# Mutations in a minibinder against a YwgA family protein

The target was a YwgA family protein from Bacillaceae.

Target sequence: MLNDHLNVMALFSMSGEVVGRKKLQKMVYIAKHLGFPFNERYHFHRYGPYSDELTVRLEELCNLGFLEEYEEDKGHYAQYRYILSSRGEDFLKMYRSPLSVYGPLCNSLNTQSSRFLELLSTIIYFEGLEKRKRDDKIRQLKKKQNYTELDFKEAYTYLKELEQHKPTVM

Starting binder: QVEEDIRLYIRLVAFALPNPDGIRNPKKVARFLARIYREIIDAANDAAGGGGAFSADDARRRR

Computed backbone of the complex, before any changes:
């Protein structure tokens, strides 16, 4: 439904430019965990939580001219940059969304690196595991990322801070 | 809620179609709008609580 499109547009309106499809996937996953009303379904992909529905949503917004996608060829991969267009901002303003309470969350997530958000999203995905088993599993699954004890400490501290300041909608 | 979805759909159509210069792929947008319409009809039947007299299938096939 179109509320899903408005929710994605609202995220960009509050975050500004997002660089990287992987980073965007993690931002949406984490925001959803914290109460942002995303309905996109996530599965655990080789590189962490991923939603095919979000990818379709982004294409639809681009086709409407509401979202701008800029492709940079990095040689081994393409890097994508996303920003809400002026046309998209105009449409969003016509529909007053109650999501402004998520502005600080979206801004905060967008200041973080893709590497850090990958760790955070993976911690959230495995939240059902006891902490020691969870951390060991993440180290095993994400060996190439070389997450240190400091990385985990920073991720858990940040997650606790986000949960303590979780916005309330209505 | 279905009423909000209908309102938003009408606003999108009223915004997008008269201003085609921003549309990047008109055929894909047309298919998208048709899909959203179908989803709204299906949601309307669910909201009618199982006594629903209207469905996307009924809308397409009614004589």
């Amino acid at each position: 439904m179109l509320n899903d499109h408005l929710n994605v547009m609202a995220l960009f309106s509050m975050s500004g430019e997002v660089v990287g499809r992987k980073k965007l996937q993690k931002m949406v996953y984490i925001a959803k965990h914290l109460g942002f009303p995303f309905n996109e379904r996530y599965h655990f992909h080789r590189y962490g939580p991923y939603s095919d529905e979000l990818t379709v949503r982004l294409e639809e917004l681009c086709n409407l001219g509401f979202l701008e996608e800029y492709e940079e060829d990095k040689g081994h991969y393409a890097q994508y940059r996303y920003i809400l267009s002026s046309r998209g901002e105009d449409f969003l303003k016509m529909y007053r969304s109650p999501l402004s309470v998520y502005g600080p969350l979206c801004n905060s997530l967008n200041t973080q690196s893709s590497r850090f958000l990958e760790l955070l999203s993976t911690i959230i995905y495995f939240e059902g595991l006891e902490k020691r088993k969870r951390d060991d599993k993440i180290r095993q699954l994400k060996k190439k990322q070389n997450y240190t004890e400091l990385d985990f400490k920073e991720a858990y501290t940040y997650l606790k801070e986000l949960e303590q300041h979780k916005p309330t909608v209505m | 809620q279905v009423e909000e979805d209908i309102r938003l759909y009408i606003r999108l159509v009223a915004f997008a179609l008269p201003n085609p210069d921003g549309i990047r792929n008109p055929k894909k947008v047309a298919r998208f709008l048709a899909r959203i319409y179908r989803e709204i009809i299906d949601a309307a039947n669910d909201a009618a609580g199982g006594g629903g007299a209207f469905s996307a299938d009924d809308a397409r096939r009614r004589r």

All structures and effects on binding described here were computed, and none was measured.

## F15Y/F32K

F15Y/F32K came out behind the starting design, the first incumbent, in the prediction. Binder Phe15 had rested against target Phe66, Arg87, Asp90, Phe91 and Met94, and tyrosine kept all but Asp90. In the binder's second helix, Lys32 formed a salt bridge with target Glu60 but gave up the phenylalanine's contacts with Leu2, His5 and Leu64. The charge pair may not have repaid the lost packing, although the two mutations were not separated.

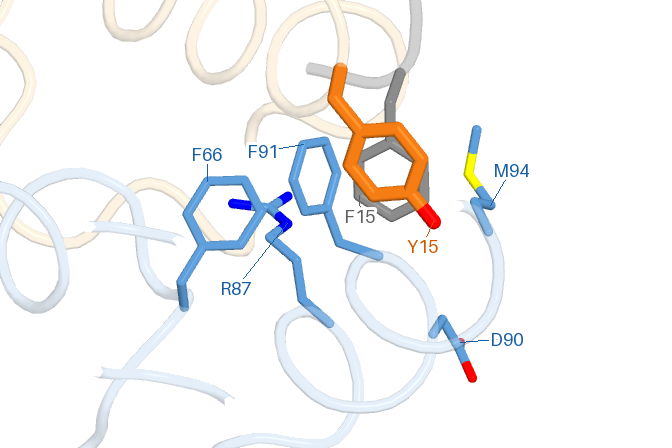
F15Y with target Phe66, Arg87, Asp90, Phe91 and Met94, showing the old side chain in gray, the new one in orange and target residues in blue. Each close-up shows one of several predicted models, with close polar atoms joined by dashes; the text counts only contacts that most of the models share.

## L8M/F15L

Predicted binding was much weaker with L8M/F15L. Both mutations lay in the binder's first helix. Met8 retained target Leu2, Leu6 and Tyr95, adding a backbone hydrogen bond with the last, but lost Phe91. Leu15 reached only target Phe91 and Met94, and the backbone hydrogen bond from binder Asn19 to target Arg87 disappeared. Leucine was probably too small to cover the surface that the ring had spanned.

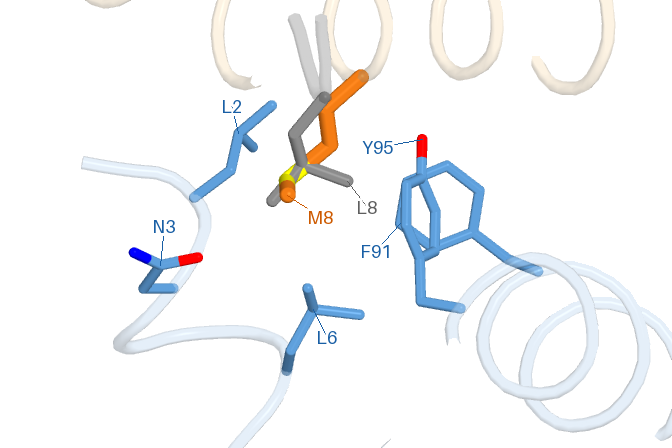
L8M with target Leu2, Asn3, Leu6, Phe91 and Tyr95.

## L12M/V29I

L12M/V29I ranked far below the incumbent. Binder Leu12 had sat among target Leu2, Phe66 and Phe91, and Val29 against target Asn63 and Leu64. The mutant could not be placed reliably on the target, so its contacts offered no explanation. Both replacements remained hydrophobic, which suggested a sensitivity to shape or size at one or both sites.

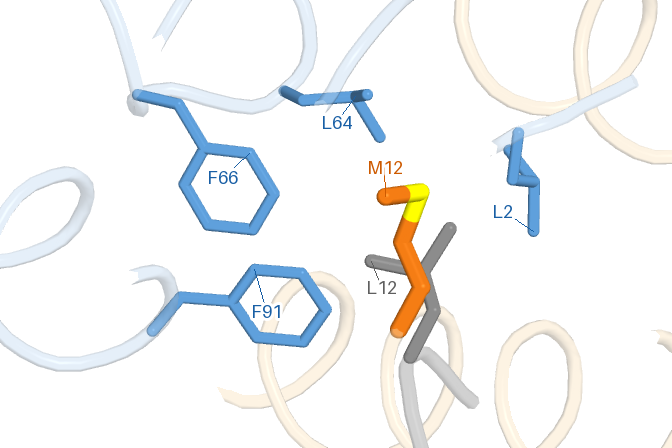
L12M with target Leu2, Leu64, Phe66 and Phe91.

## Y9F/F15L

Y9F/F15L underperformed by a wide margin in silico. Binder Phe9, lacking the tyrosine hydroxyl, only grazed target Leu2, while Leu15 kept just Phe91 from the ring's former patch. Binder Leu8 and Phe32 also came away from target Leu2. This second large drop with F15L implicated the loss of the ring, though the mutation was never tested alone.

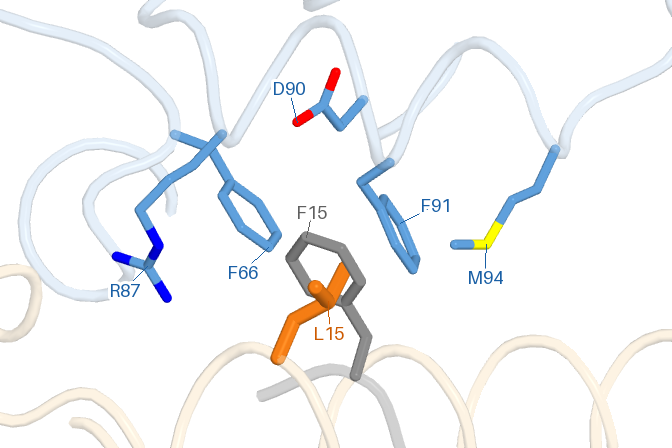
F15L with target Phe66, Arg87, Asp90, Phe91 and Met94.

## E4W/N25Y

The predicted effect of E4W/N25Y was negative. Binder Glu4, early in the first helix, had made no lasting contact, whereas tryptophan hydrogen-bonded to target Asn3 and lay against Tyr95. In the binder's loop, Tyr25 touched target Asn63 as asparagine had. The added contacts did not explain the decline.

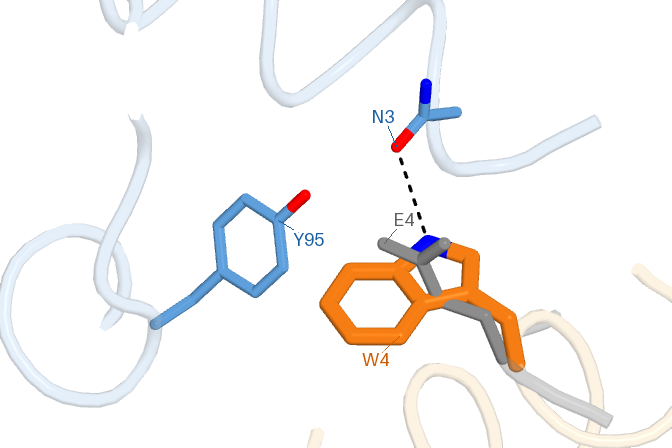
E4W with target Asn3 and Tyr95.

## N19D/R24N

With the loop mutations N19D/R24N, the design fell far behind in the prediction. Binder Asp19 lost the backbone hydrogen bond to target Arg87. Binder Arg24 had lain along target Cys62 and Asn63, pairing backbones with the latter; asparagine instead touched Leu64 and hydrogen-bonded to the Gly65 backbone. The salt bridge between binder Lys28 and target Glu59 also broke, suggesting that the disturbance spread into the second helix.

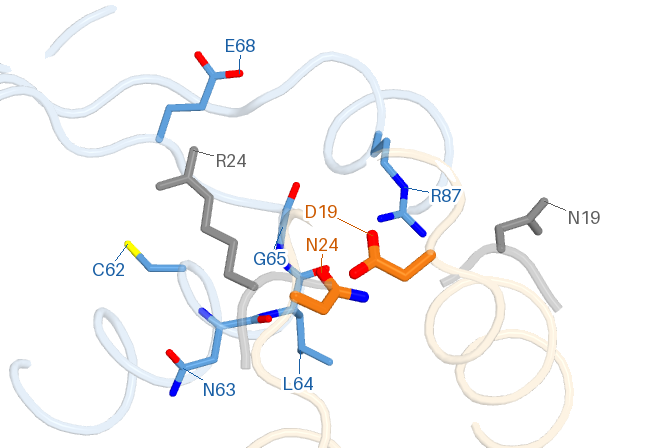
R24N and N19D with target Cys62, Asn63, Leu64, Gly65, Glu68 and Arg87.

## F15D/E39S

F15D/E39S gave much weaker predicted binding. Binder Asp15 merely brushed target Phe91 and Met94, and binder Asn19 lost its hydrogen bond to target Arg87. Ser39, like the glutamate before it, hardly reached target Met1. The likelier cause was the small, charged aspartate, a poor match for a largely hydrophobic patch.

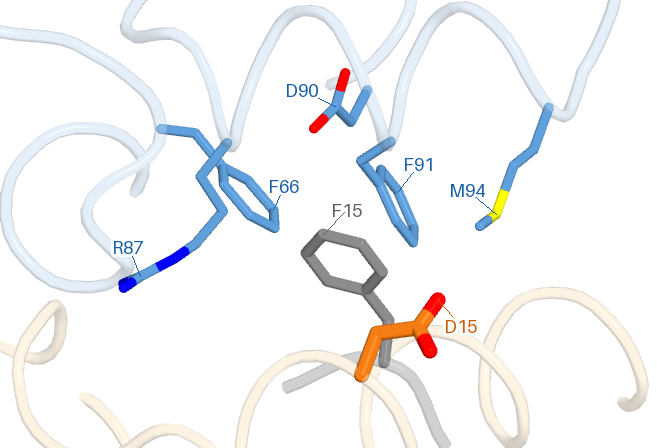
F15D with target Phe66, Arg87, Asp90, Phe91 and Met94.

## A16L/D46R

A16L/D46R outperformed the starting design in silico and became the incumbent. Binder Ala16, in the first helix, had only skimmed target Arg87, but the longer leucine reached Leu64. Binder Asn25 also gained a backbone hydrogen bond with target Asn63. Position 46 made no persistent contact with either side chain. New hydrophobic packing was thus the simplest explanation, although an indirect contribution from D46R could not be excluded.

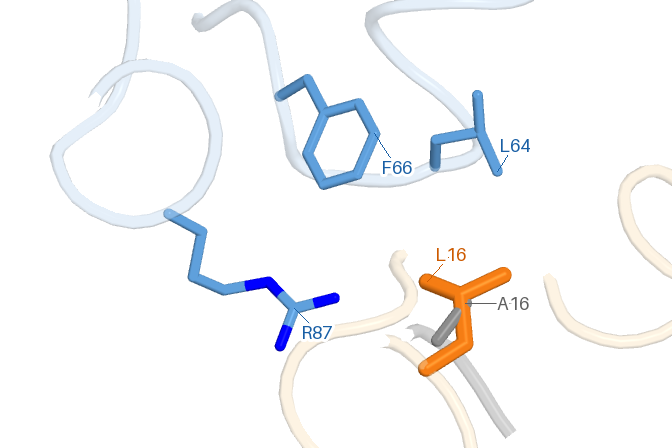
A16L with target Leu64, Phe66 and Arg87.

## K27R/I36R

K27R/I36R ranked about level with the incumbent and was not retained. Binder residue 27 stayed clear of the target. Arg36 preserved the isoleucine's contact with target Leu2 and added a salt bridge to Glu60, but also approached the positively charged Arg57. Attraction and repulsion may have cancelled.

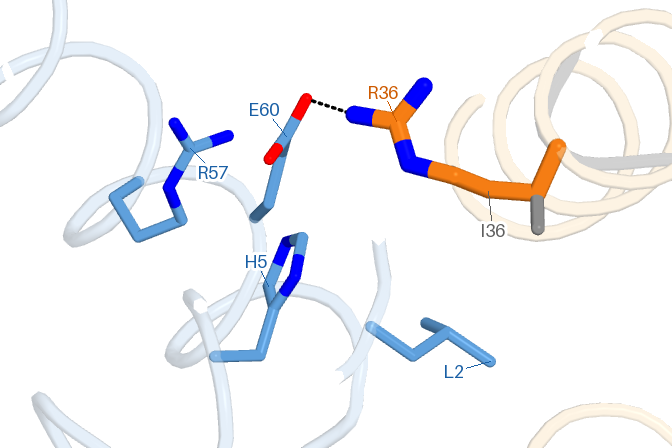
I36R with target Leu2, His5, Arg57 and Glu60.

## Q1S/P18A

Q1S/P18A came out ahead in the prediction and was carried forward as the new incumbent. Neither binder position engaged the target consistently before or after, so contacts did not account for the gain. Alanine suits a helix better than proline and might have steadied the end of the first helix, but its effect was not isolated from that of the N-terminal serine.

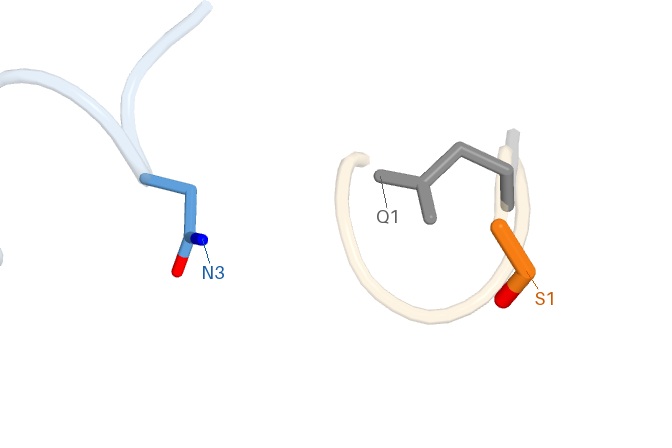
Q1S with target Asn3.

## V29P/I36H

V29P/I36H ranked lower than the new incumbent. Binder His36 still met target Leu2, but Pro29 retained only a faint touch on Asn63 and Leu64, where valine had fitted. Binder Arg24 lost its hold on target Cys62 and Asn63, including the backbone hydrogen bond. Proline, which lacks an amide hydrogen, may have distorted the second helix and displaced the preceding loop.

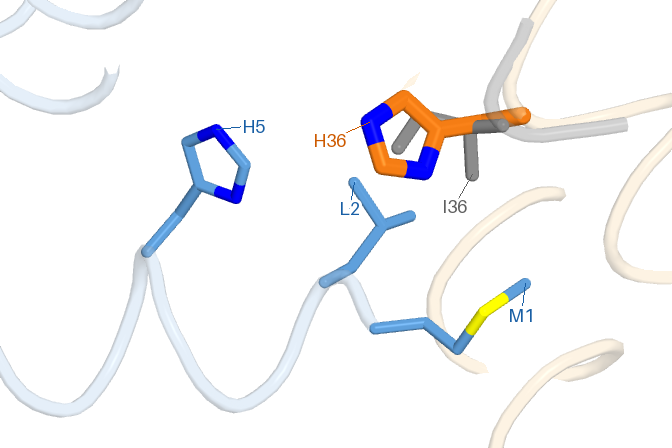
I36H with target Met1, Leu2 and His5.

## R11G/N19D

Predicted binding was essentially unchanged by R11G/N19D, and the incumbent stood. Binder Arg11 had been marginal to target Phe91 and Met94, and glycine was similarly marginal to Phe91 and Tyr95. This time, binder Asp19 replaced the backbone hydrogen bond to target Arg87 with a salt bridge. Its tolerance here pointed to R24N in the earlier loop design, though the backgrounds differed.

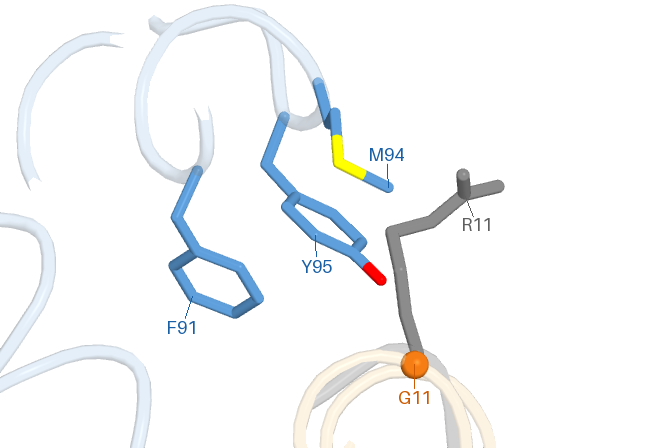
R11G with target Phe91, Met94 and Tyr95.

## R24S/F32Q

R24S/F32Q had a strongly negative predicted effect. Binder Ser24 let go of target Cys62 and Asn63, Asn25 also left Asn63, and Lys28 lost its salt bridge to target Glu59. Binder Gln32 hydrogen-bonded to target Asn63 and the Glu60 backbone but abandoned Leu2, His5 and Leu64. Either mutation could have been responsible: both echoed earlier losses with a shorter residue at 24 or a polar one at 32.

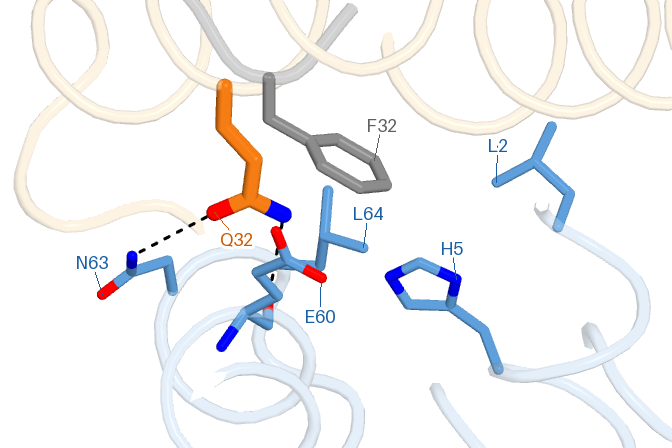
F32Q with target Leu2, His5, Glu60, Asn63 and Leu64.

## Y9F/E39R

Y9F/E39R performed on a par with the incumbent in silico and was set aside. Binder Phe9 kept its contact with target Leu2, and Arg39 lay against Met1, as glutamate did in the incumbent. Binder Arg24 slipped off target Cys62 without evident cost. The Tyr9 hydroxyl appeared dispensable, further implicating F15L in the drop seen with Y9F/F15L.

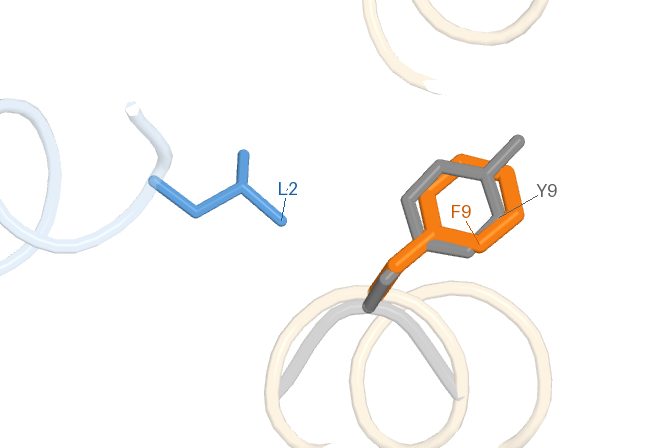
Y9F with target Leu2.

## R11G/E39R

The prediction showed no clear difference for R11G/E39R, leaving the incumbent in place. Binder Gly11 again only skirted target Phe91 and Tyr95, and Arg39 maintained the contact with Met1. Charge reversal at 39 was probably tolerated because both side chains offer a nonpolar stretch to the uncharged methionine side chain.

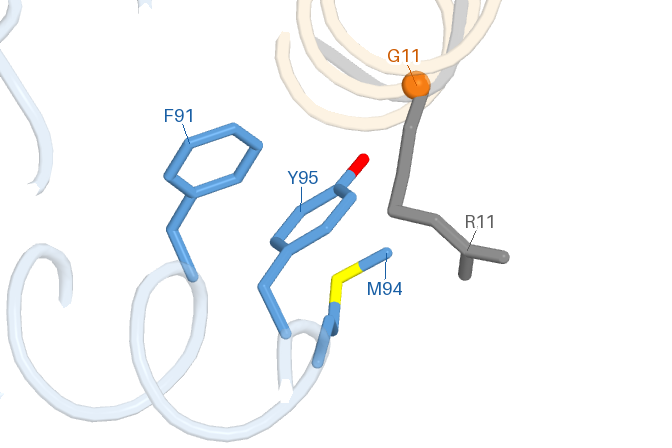
R11G with target Phe91, Met94 and Tyr95.

## R11G/I36L

R11G/I36L roughly tied with the incumbent in the ranking and was not adopted. Binder Gly11 remained peripheral. Leu36 kept target Leu2 and extended to Met1, while binder Tyr9 lost Leu2. The isomer swap seemed to redistribute packing around the target's N-terminus without improving it.

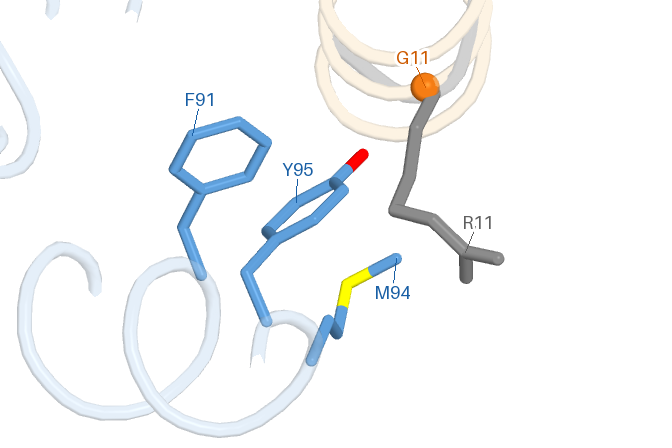
R11G with target Phe91, Met94 and Tyr95.

## I36L/E39R

The predicted effect of I36L/E39R was neutral, so the incumbent remained. Binder Leu36 and Arg39 met target Leu2 and Met1, like their predecessors. Contacts lapsed between binder Asp5 and target Met1, binder Tyr9 and target Leu2, and binder Phe32 and target Leu64, suggesting that these were not essential.

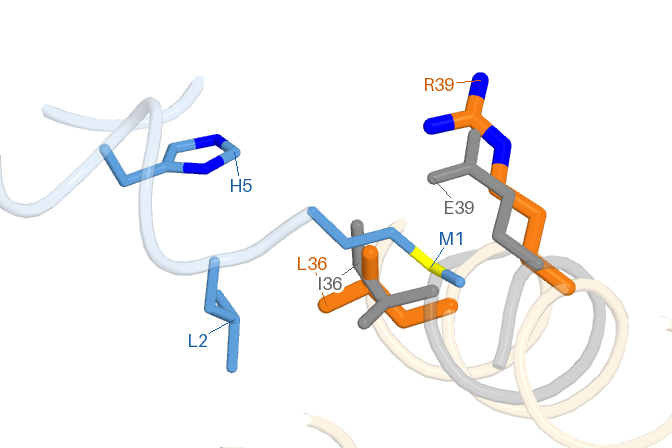
I36L and E39R with target Met1, Leu2 and His5.

## L12F/I40F

L12F/I40F underperformed the incumbent in silico. Binder Phe12 retained target Leu2, Phe66 and Phe91 and added Leu64, while Phe40 settled against Met1, which isoleucine had scarcely reached. Binder Asp5 also gained a hydrogen bond to target Asn3. These gains did not explain the result, although crowding at position 12 would fit the earlier decline with L12M/V29I.

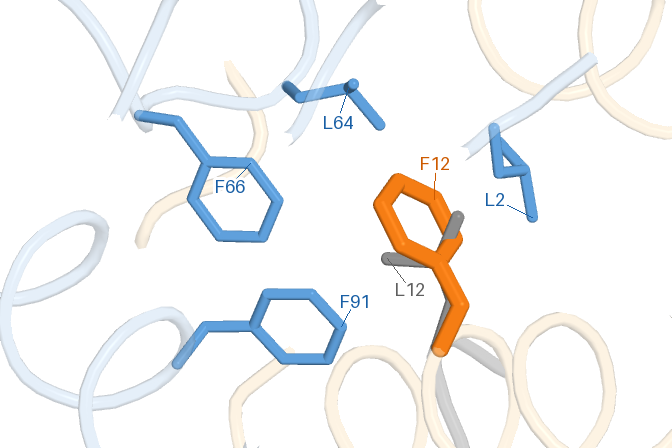
L12F with target Leu2, Leu64, Phe66 and Phe91.

## The final design

The best design combined Q1S/A16L/P18A/D46R. It ranked far higher than the starting binder, and its interface was predicted with confidence.

Final binder: SVEEDIRLYIRLVAFLLANPDGIRNPKKVARFLARIYREIIDAANRAAGGGGAFSADDARRRR

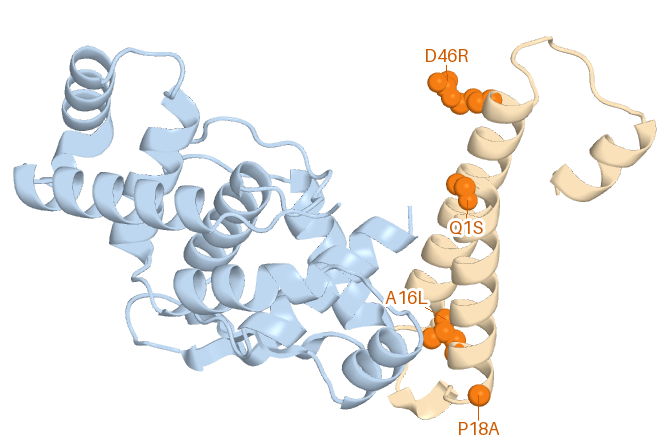
The final complex, with the target in pale blue, the binder in pale orange and side chains that differ from the start as orange spheres.

## What the predictions favored

The predictions favored hydrophobic coverage of target Leu2, Leu64, Phe66, Phe91 and Met94. The binder supplied it through leucines at 8, 12 and 16, valine at 29, and phenylalanines at 15 and 32. Alongside these, the best design retained Arg24 and Asn25 against target Asn63, and salt bridges from binder Lys28 and Arg35 to target Glu59 and Glu60, respectively. Binder positions 9, 11, 27, 36 and 39 tolerated the changes seen in the level-ranking designs, and alanine at 18 accompanied a gain.

Because mutations came in pairs, the cautions are inferences. The predictions argued against a smaller or charged residue at binder position 15, a polar one at 32, a short one at 24, proline at 29, and methionine or phenylalanine at 12. Added positive charge near target Glu60 had to contend with Arg57, and extra contacts alone did not ensure stronger predicted binding.